# Editing a minibinder against a DUF1499 protein

The target is a DUF1499 domain-containing protein from Desulfonatronum.

Target sequence: MSHFPSGSRIKAVNKMTLLDCPTSPNCVSSQATNPARRVEPLPYPPGQEQLALKTLLQVLRDLPRTEITEQSPSLVKAVVQSALFRFKDDLEFHFDHEAAVIHIRSASRTGYWDLGANRRRVDRIRADFTALLAKMS

Starting binder sequence: MPEMSLEEFKRKEKEFLKALKKMKKEAKKKGISKKEYLFIRSFLSELIRIAGGYISPEDVIKVGKKLIKLFLKR

Predicted structure:
């Protein structure tokens, strides 16, 4: 016997969501509960999910020191390494097909101060994504 | 640091960014090459990332000036 009501409007809405940002200032997310950590997601035209995914992957391949570590139709993960000490920052993208946006999280694994690096990275990714998507459509 | 307020983080971050801008101007004035400057910038940024709670913007400037001086000795 299942704990989930069958056929109800409470049917599990288990869409992958991004982990919230911790208290440290080296995390931003389009789903952050703290407005100070909030960034805008990556919008795309409704119904263009495959094009949006291709565009995102190309943007990530063009970023320095960035490795895509996981990809599926609704989830992309990548790791960015710093130039000298090879500190790792985590990138995570979750497609919300209903809202036609890609939610994004950028977070440092170590240290306190990112000097705005995670926010700047998200802003760069959004700008590059928007420009490339326009070219490909 | 759960004890440091968001306001304190933002203020110190702004001061670190000013210190980095000062080092960019200093490196350019002294004729440091683009490659040497990118190393200095990366080193200072990564130092702040791990040690920013223990150092001041003045410390960053001191280290930056020492790095510039080291490259100029070549």
């Amino acid at each position: 016997m299942s704990h989930f009501p069958s056929g109800s409007r409470i049917k599990a809405v288990n869409k992958m969501t991004l982990l919230d940002c911790p208290t440290s200032p080296n995390c931003v997310s389009s789903q952050a509960t703290n407005p100070a950590r909030r960034v805008e997601p990556l919008p795309y035209p409704p119904g263009q999910e495959q094009l949006a995914l291709k565009t995102l992957l190309q943007v990530l391949r063009d970023l320095p020191r960035t490795e895509i570590t996981e990809q599926s139709p609704s989830l992309v993960k990548a790791v960015v390494q710093s130039a000298l000490f090879r500190f790792k920052d985590d990138l995570e993208f979750h497609f919300d097909h209903e809202a036609a946006v890609i939610h994004i999280r950028s977070a440092s694994r170590t240290g306190y101060w990112d000097l705005g690096a995670n926010r700047r990275r998200v802003d760069r990714i959004r700008a590059d994504f928007t420009a490339l998507l326009a070219k490909m459509s | 640091m759960p004890e440091m307020s968001l306001e304190e983080f933002k203020r110190k971050e702004k001061e670190f960014l000013k210190a980095l801008k000062k080092m960019k101007k200093e490196a350019k004035k002294k004729g440091i090459s683009k490659k040497e400057y990118l190393f200095i910038r990366s080193f200072l940024s990564e130092l702040i990332r791990i040690a920013g709670g223990y150092i001041s913007p003045e410390d960053v400037i001191k280290v930056g000036k020492k790095l510039i001086k080291l490259f100029l000795k070549r």

All structures here are modeled, and every effect on binding is a prediction drawn from them, not a measurement.

Trial 1. R49Y and I50A, both in the binder's second helix, are together predicted to diminish binding. In the starting design, R49 forms a salt bridge with target D89 and hydrogen-bonds to the backbone of T110 and Y112, while R49 and I50 both rest against target F87. The variant cannot be placed reliably, so its contacts are unknown. Tyrosine may fit poorly, or alanine may leave F87 uncovered. The starting sequence remains the working design.

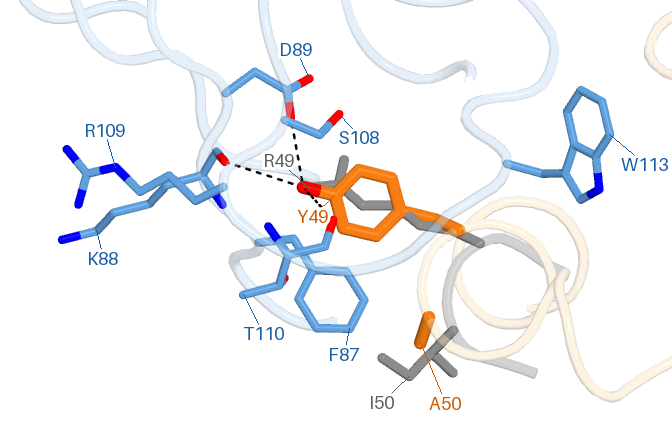
R49Y and I50A near target F87, D89 and T110, with old side chains in gray, new ones in orange and target residues in blue. These views use one predicted model apiece and draw its polar contacts as dashes; some don't hold up in repeat predictions, and the text doesn't count them.

Trial 2. With R49E alone, predicted affinity falls sharply. Again the model finds no dependable placement. The edit puts a negative charge where arginine paired with target D89, so repulsion between the two carboxylates is a reasonable inference.

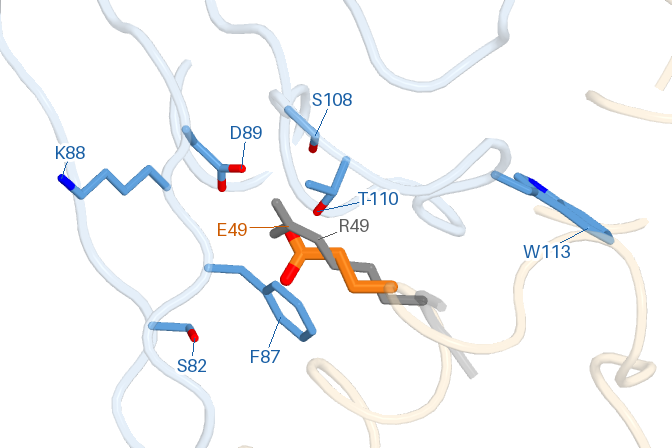
R49E beside target F87, D89, S108 and T110.

Trial 3. M1V with E46D makes the binder less likely to bind, by the model. M1, in the opening loop, lies against target Y112. E46, in the second helix, hydrogen-bonds to target S82 and to the backbone of A83, L84 and F85. Aspartate keeps the charge but is one carbon shorter and may not reach that loop. With two edits and an uncertain pose, this is only a guess.

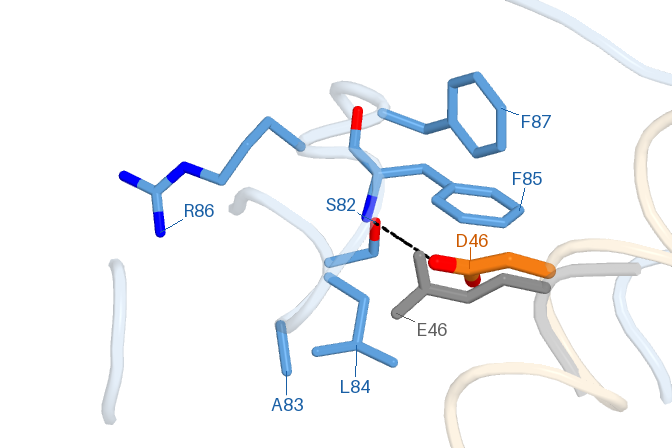
E46D next to target residues S82 through F87.

Trial 4. The pair E46Q and L47E is predicted to diminish binding greatly. Glutamine has glutamate's length but lacks its charge, which suits backbone NH groups. L47 only grazes target F85, yet replacing it brings a charge close to a nonpolar ring. Either edit could be responsible, and the model offers no trustworthy complex to inspect.

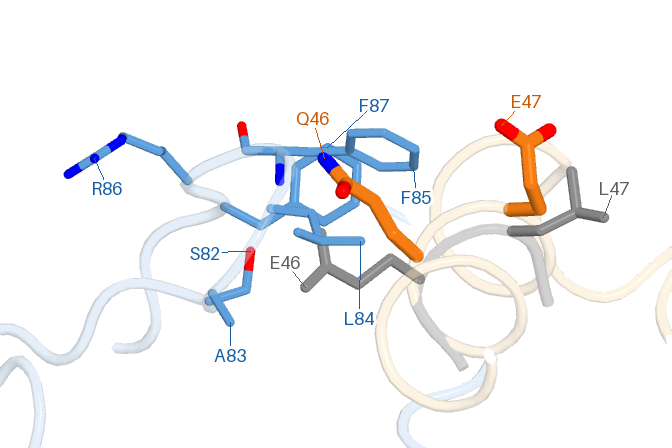
E46Q and L47E near target S82 through F87, with the variant laid onto the earlier design's pose.

Trial 5. When K12R is combined with E46L, predicted affinity falls steeply. K12, in the first helix, touches target W113, and arginine preserves its charge. Leucine at 46 can make none of glutamate's side-chain hydrogen bonds. The pose is again uncertain. Every replacement of E46 has come with a second edit, but the shared decline suggests that the target's loop favors a carboxylate with glutamate's reach.

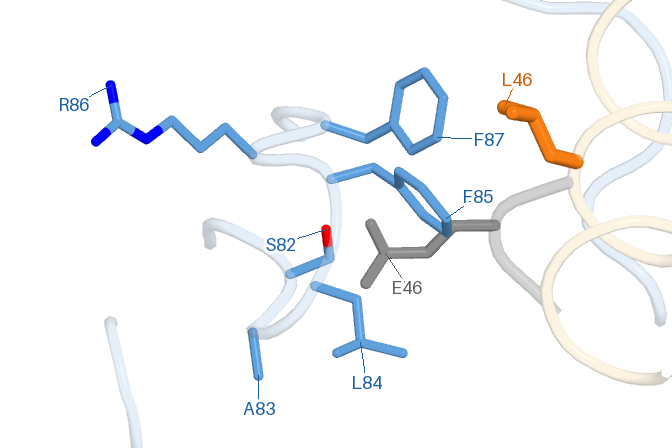
E46L alongside target S82, A83, L84 and F85.

Trial 6. R49V leaves predicted affinity about the same, and the working design is unchanged. Valine keeps the contact with target F87 but gives up the D89 salt bridge and the bonds to T110 and Y112. The salt bridge therefore looks dispensable, perhaps because pulling charged groups out of water costs about as much as pairing them returns. This suggests that R49E suffered more from adding a negative charge than from losing a positive one.

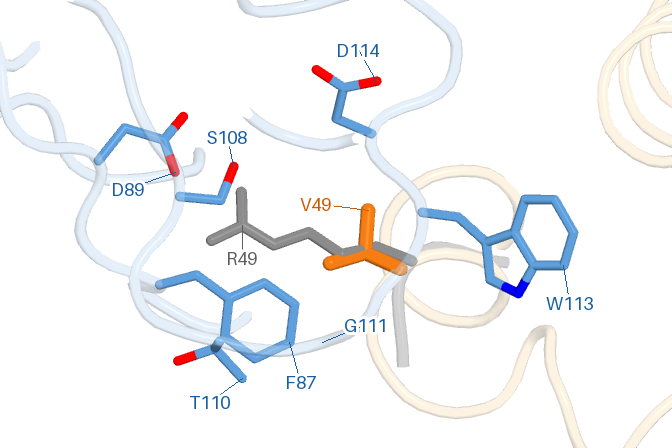
R49V near target F87, D89 and T110.

Trial 7. F9Q and R49H together are predicted to boost binding greatly. F9, in the first helix, lay against target P25 and W113. Glutamine keeps those contacts and adds hydrogen bonds to R37, Y112 and the T23 backbone. H49 gives up the D89 salt bridge but retains arginine's backbone bonds, gains a hydrogen bond to N26, and nestles against F87 and the stretch from G111 to D114. Both side chains seem to combine a close fit with well-placed polar atoms, though their contributions cannot be separated. Both enter the working design.

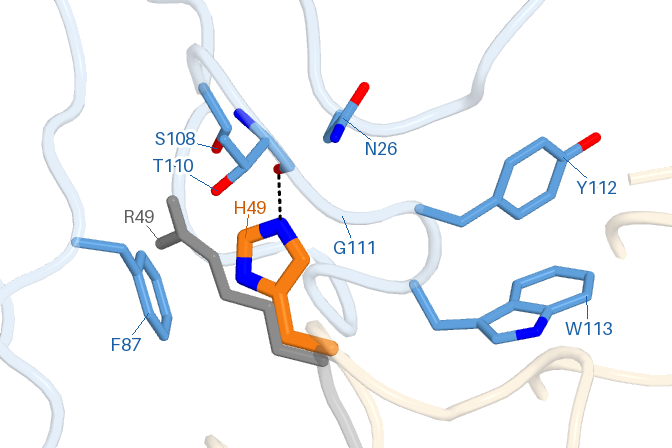
R49H among target N26, F87, S108 and T110 through W113.

Trial 8. F16V, in the first helix, makes binding much less likely, by the model. The phenylalanine ring lay against target W113, whereas valine touches L115 instead. Binder P57 picks up a contact with W113, but Q9 loses its hydrogen bonds to T23, R37 and Y112. A large ring at 16 may help hold the helix where Q9 can reach its partners.

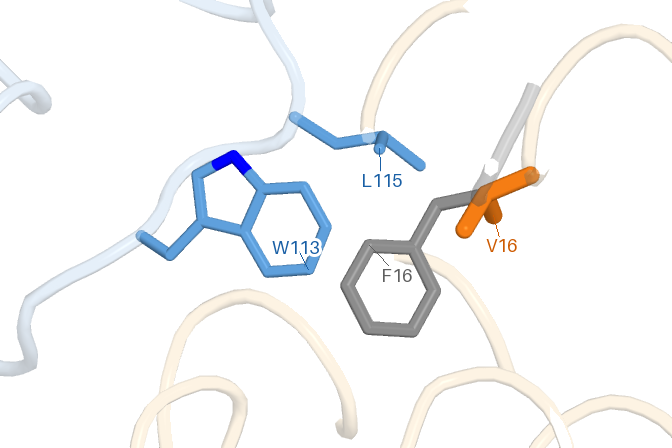
F16V near target W113 and L115, with the old binder laid onto the new pose.

Trial 9. Predicted affinity falls a long way with E13D. E13, also in the first helix, stretches along target W113 and L115, close to the like charge of D114. Aspartate instead touches P25 and hydrogen-bonds to W113. The binder appears to shift: L6 leaves target A36, Q9 loses its bonds to T23 and R37, and binder R41 approaches the like charge of target R120. The new hydrogen bond probably cannot repay that disruption.

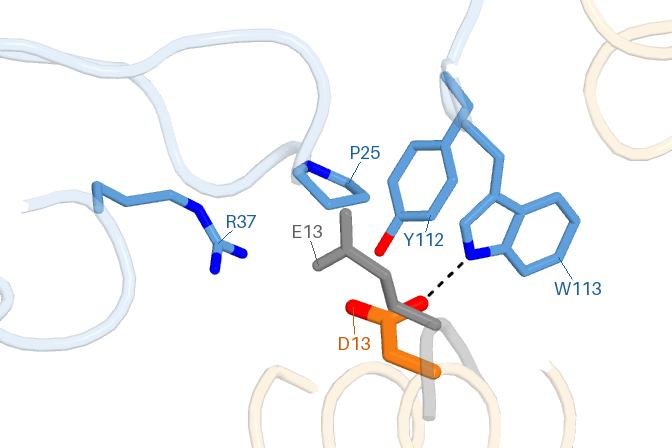
E13D with target P25, R37, Y112 and W113, showing the old binder laid onto the new pose.

Trial 10. M4F, in the opening loop, is predicted to boost binding. Methionine touched only target W113, while phenylalanine lies against both Y112 and W113, and the backbone of binder G52 gains a hydrogen bond to W113. A flat, rigid ring plausibly covers these neighboring aromatics better than a flexible chain does. F4 joins the working design.

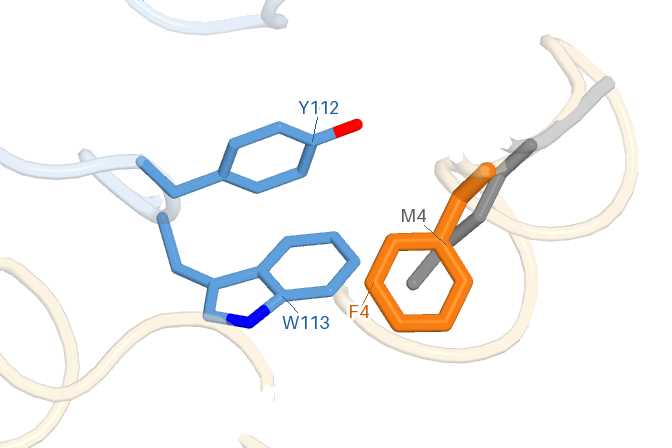
M4F beside target Y112 and W113.

Trial 11. With F16Y, predicted affinity rises. Tyrosine keeps the ring against target W113, loses a contact with L115 and shows no hydrogen bond of its own to the target. Nearby, Q9 trades its packing against W113 for contact with Y112 and a backbone hydrogen bond to W113, and E13 no longer sits close to D114. The benefit may come from this resettling, although the contacts do not establish that. Y16 is carried forward.

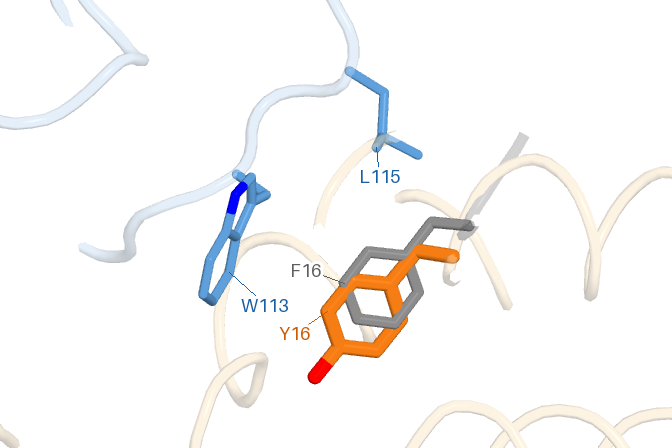
F16Y near target W113 and L115.

Trial 12. The binder carrying E13Q and L20I is less likely to bind, by the model. Glutamine preserves the contacts with target W113 and L115 and adds a hydrogen bond to the L115 backbone. Position 20, farther along the first helix, only skims L115 with either side chain. The contacts do not explain the decline.

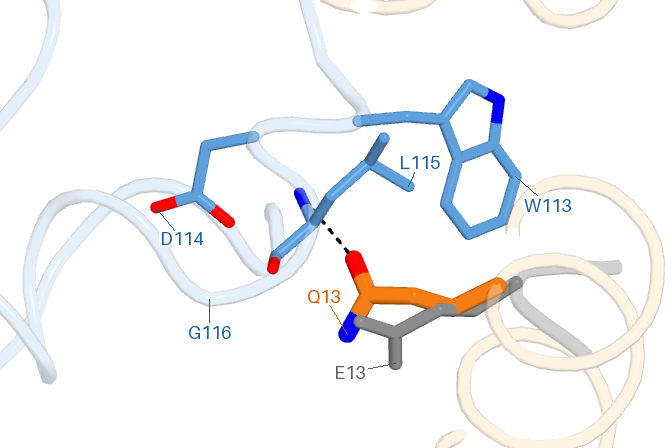
E13Q alongside target W113 through G116.

Trial 13. E13K with L20F is predicted to diminish binding severely. Lysine might seem a natural partner for target D114, but it makes no salt bridge, leaves W113 and merely brushes L115 and G116. F20 gains a firmer contact with L115, while Q9 loses its hydrogen bonds to Y112 and W113. As in trials 8 and 9, a large drop accompanies a disturbed Q9, though either edit could be the cause.

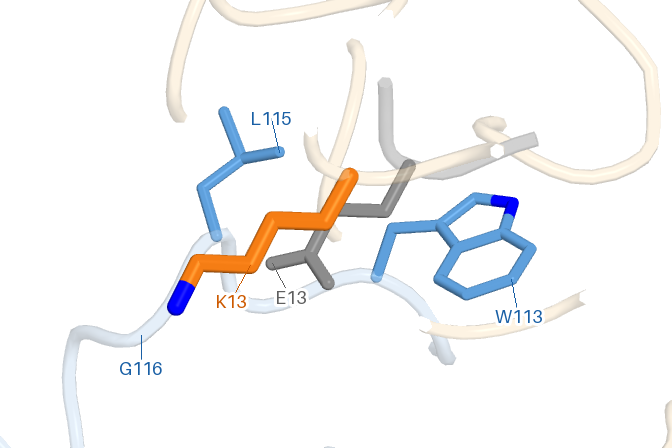
E13K near target W113, L115 and G116.

Trial 14. Predicted affinity falls with F43I, in the second helix. Phenylalanine spans target L84 and F85, but isoleucine reaches only L84, and binder L47 also loses contact with F85. This nonpolar patch may prefer a broad aromatic face to a short, branched side chain.

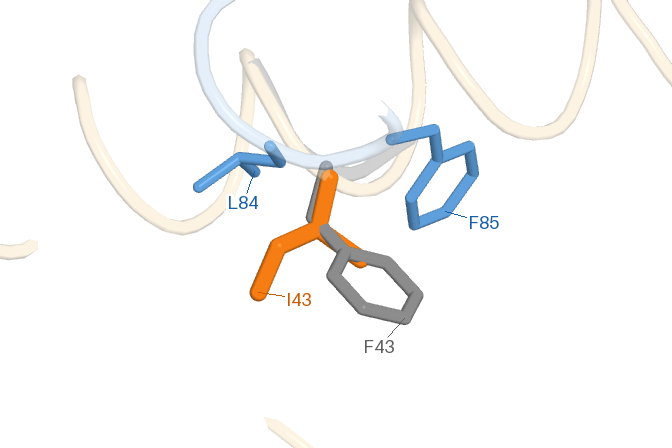
F43I beside target L84 and F85.

Trial 15. K12I and G53P together make the binder more likely to bind, by the model. Isoleucine keeps lysine's contact with target W113 using a wholly nonpolar side chain. At the end of the second helix, glycine scarcely met W113, whereas proline rests against both Y112 and W113 and may stiffen the backbone. L47 loses its F85 contact here too, so that contact seems expendable. The gain belongs to the pair, and both edits enter the working design.

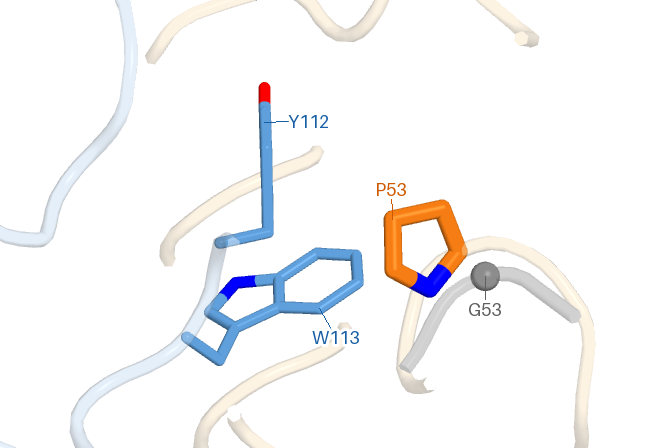
G53P next to target Y112 and W113.

Trial 16. F4H with S42D is predicted to diminish binding substantially. H4 still touches target Y112 and W113, and D42, in the second helix, still touches L84, but both now present more polar groups to these largely nonpolar surfaces. Burying them may be costly. P53 also loses contact with W113, and Q9 loses its backbone hydrogen bond to that residue. Neither edit can be singled out.

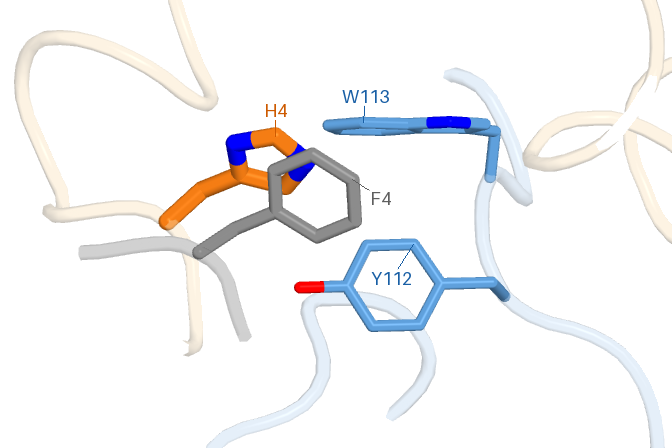
F4H beside target Y112 and W113.

Trial 17. With F43M, predicted affinity falls sharply. Methionine touches both target L84 and F85, as phenylalanine did, so simply reaching F85 is not enough. Elsewhere, P53 leaves W113, and Q9 loses its contact with Y112 and its backbone bond to W113. Taken with F43I, this suggests that the ring's shape and rigidity help seat the whole binder.

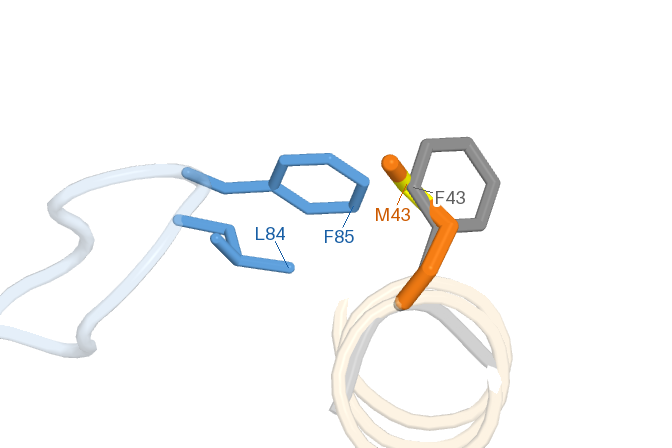
F43M near target L84 and F85.

The best design overall is the working design from trial 15, carrying M4F, F9Q, K12I, F16Y, R49H and G53P. Its predicted affinity is far above that of the start, and its interface is modeled with confidence.

Final binder sequence: MPEFSLEEQKRIEKEYLKALKKMKKEAKKKGISKKEYLFIRSFLSELIHIAGPYISPEDVIKVGKKLIKLFLKR

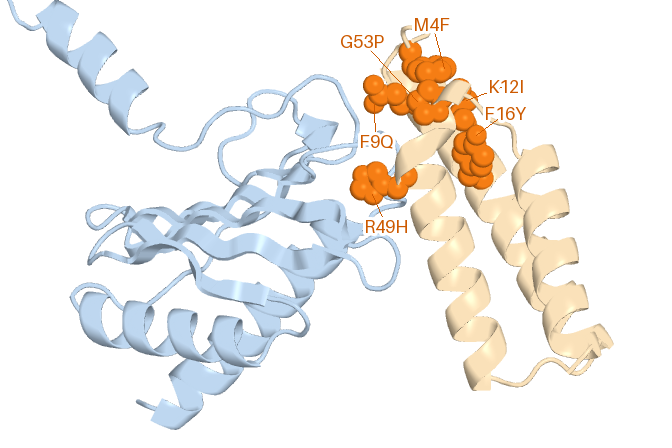
The whole final complex, with the target in pale blue, the binder in pale orange and side chains that differ from the start as orange spheres.

The predictions favor a binder that covers two nonpolar regions of the target and secures them with hydrogen bonds. Around target Y112, W113 and L115, they favor aromatic rings at binder positions 4 and 16, the I12 and P53 pair, and glutamate at 13, even though it lies near D114 in the final model. Around target L84, F85 and F87, they favor phenylalanine at 43, with F39 and I50 supplying further nonpolar contact.

The polar anchors are binder E46, bonded to the target's S82 to F85 stretch, and the jointly introduced Q9 and H49. Q9 links target T23, R37, Y112 and W113, while H49 bonds to N26, S108 and the backbone of T110, Y112 and W113. A salt bridge to D89 appears unnecessary.

The predictions argue against a negative charge at 49, shorter side chains at 13 or 16, and nonaromatic replacements at 43. More tentatively, since these edits came in pairs, they discourage replacing E46 or adding polar groups at 4, 42 or 47.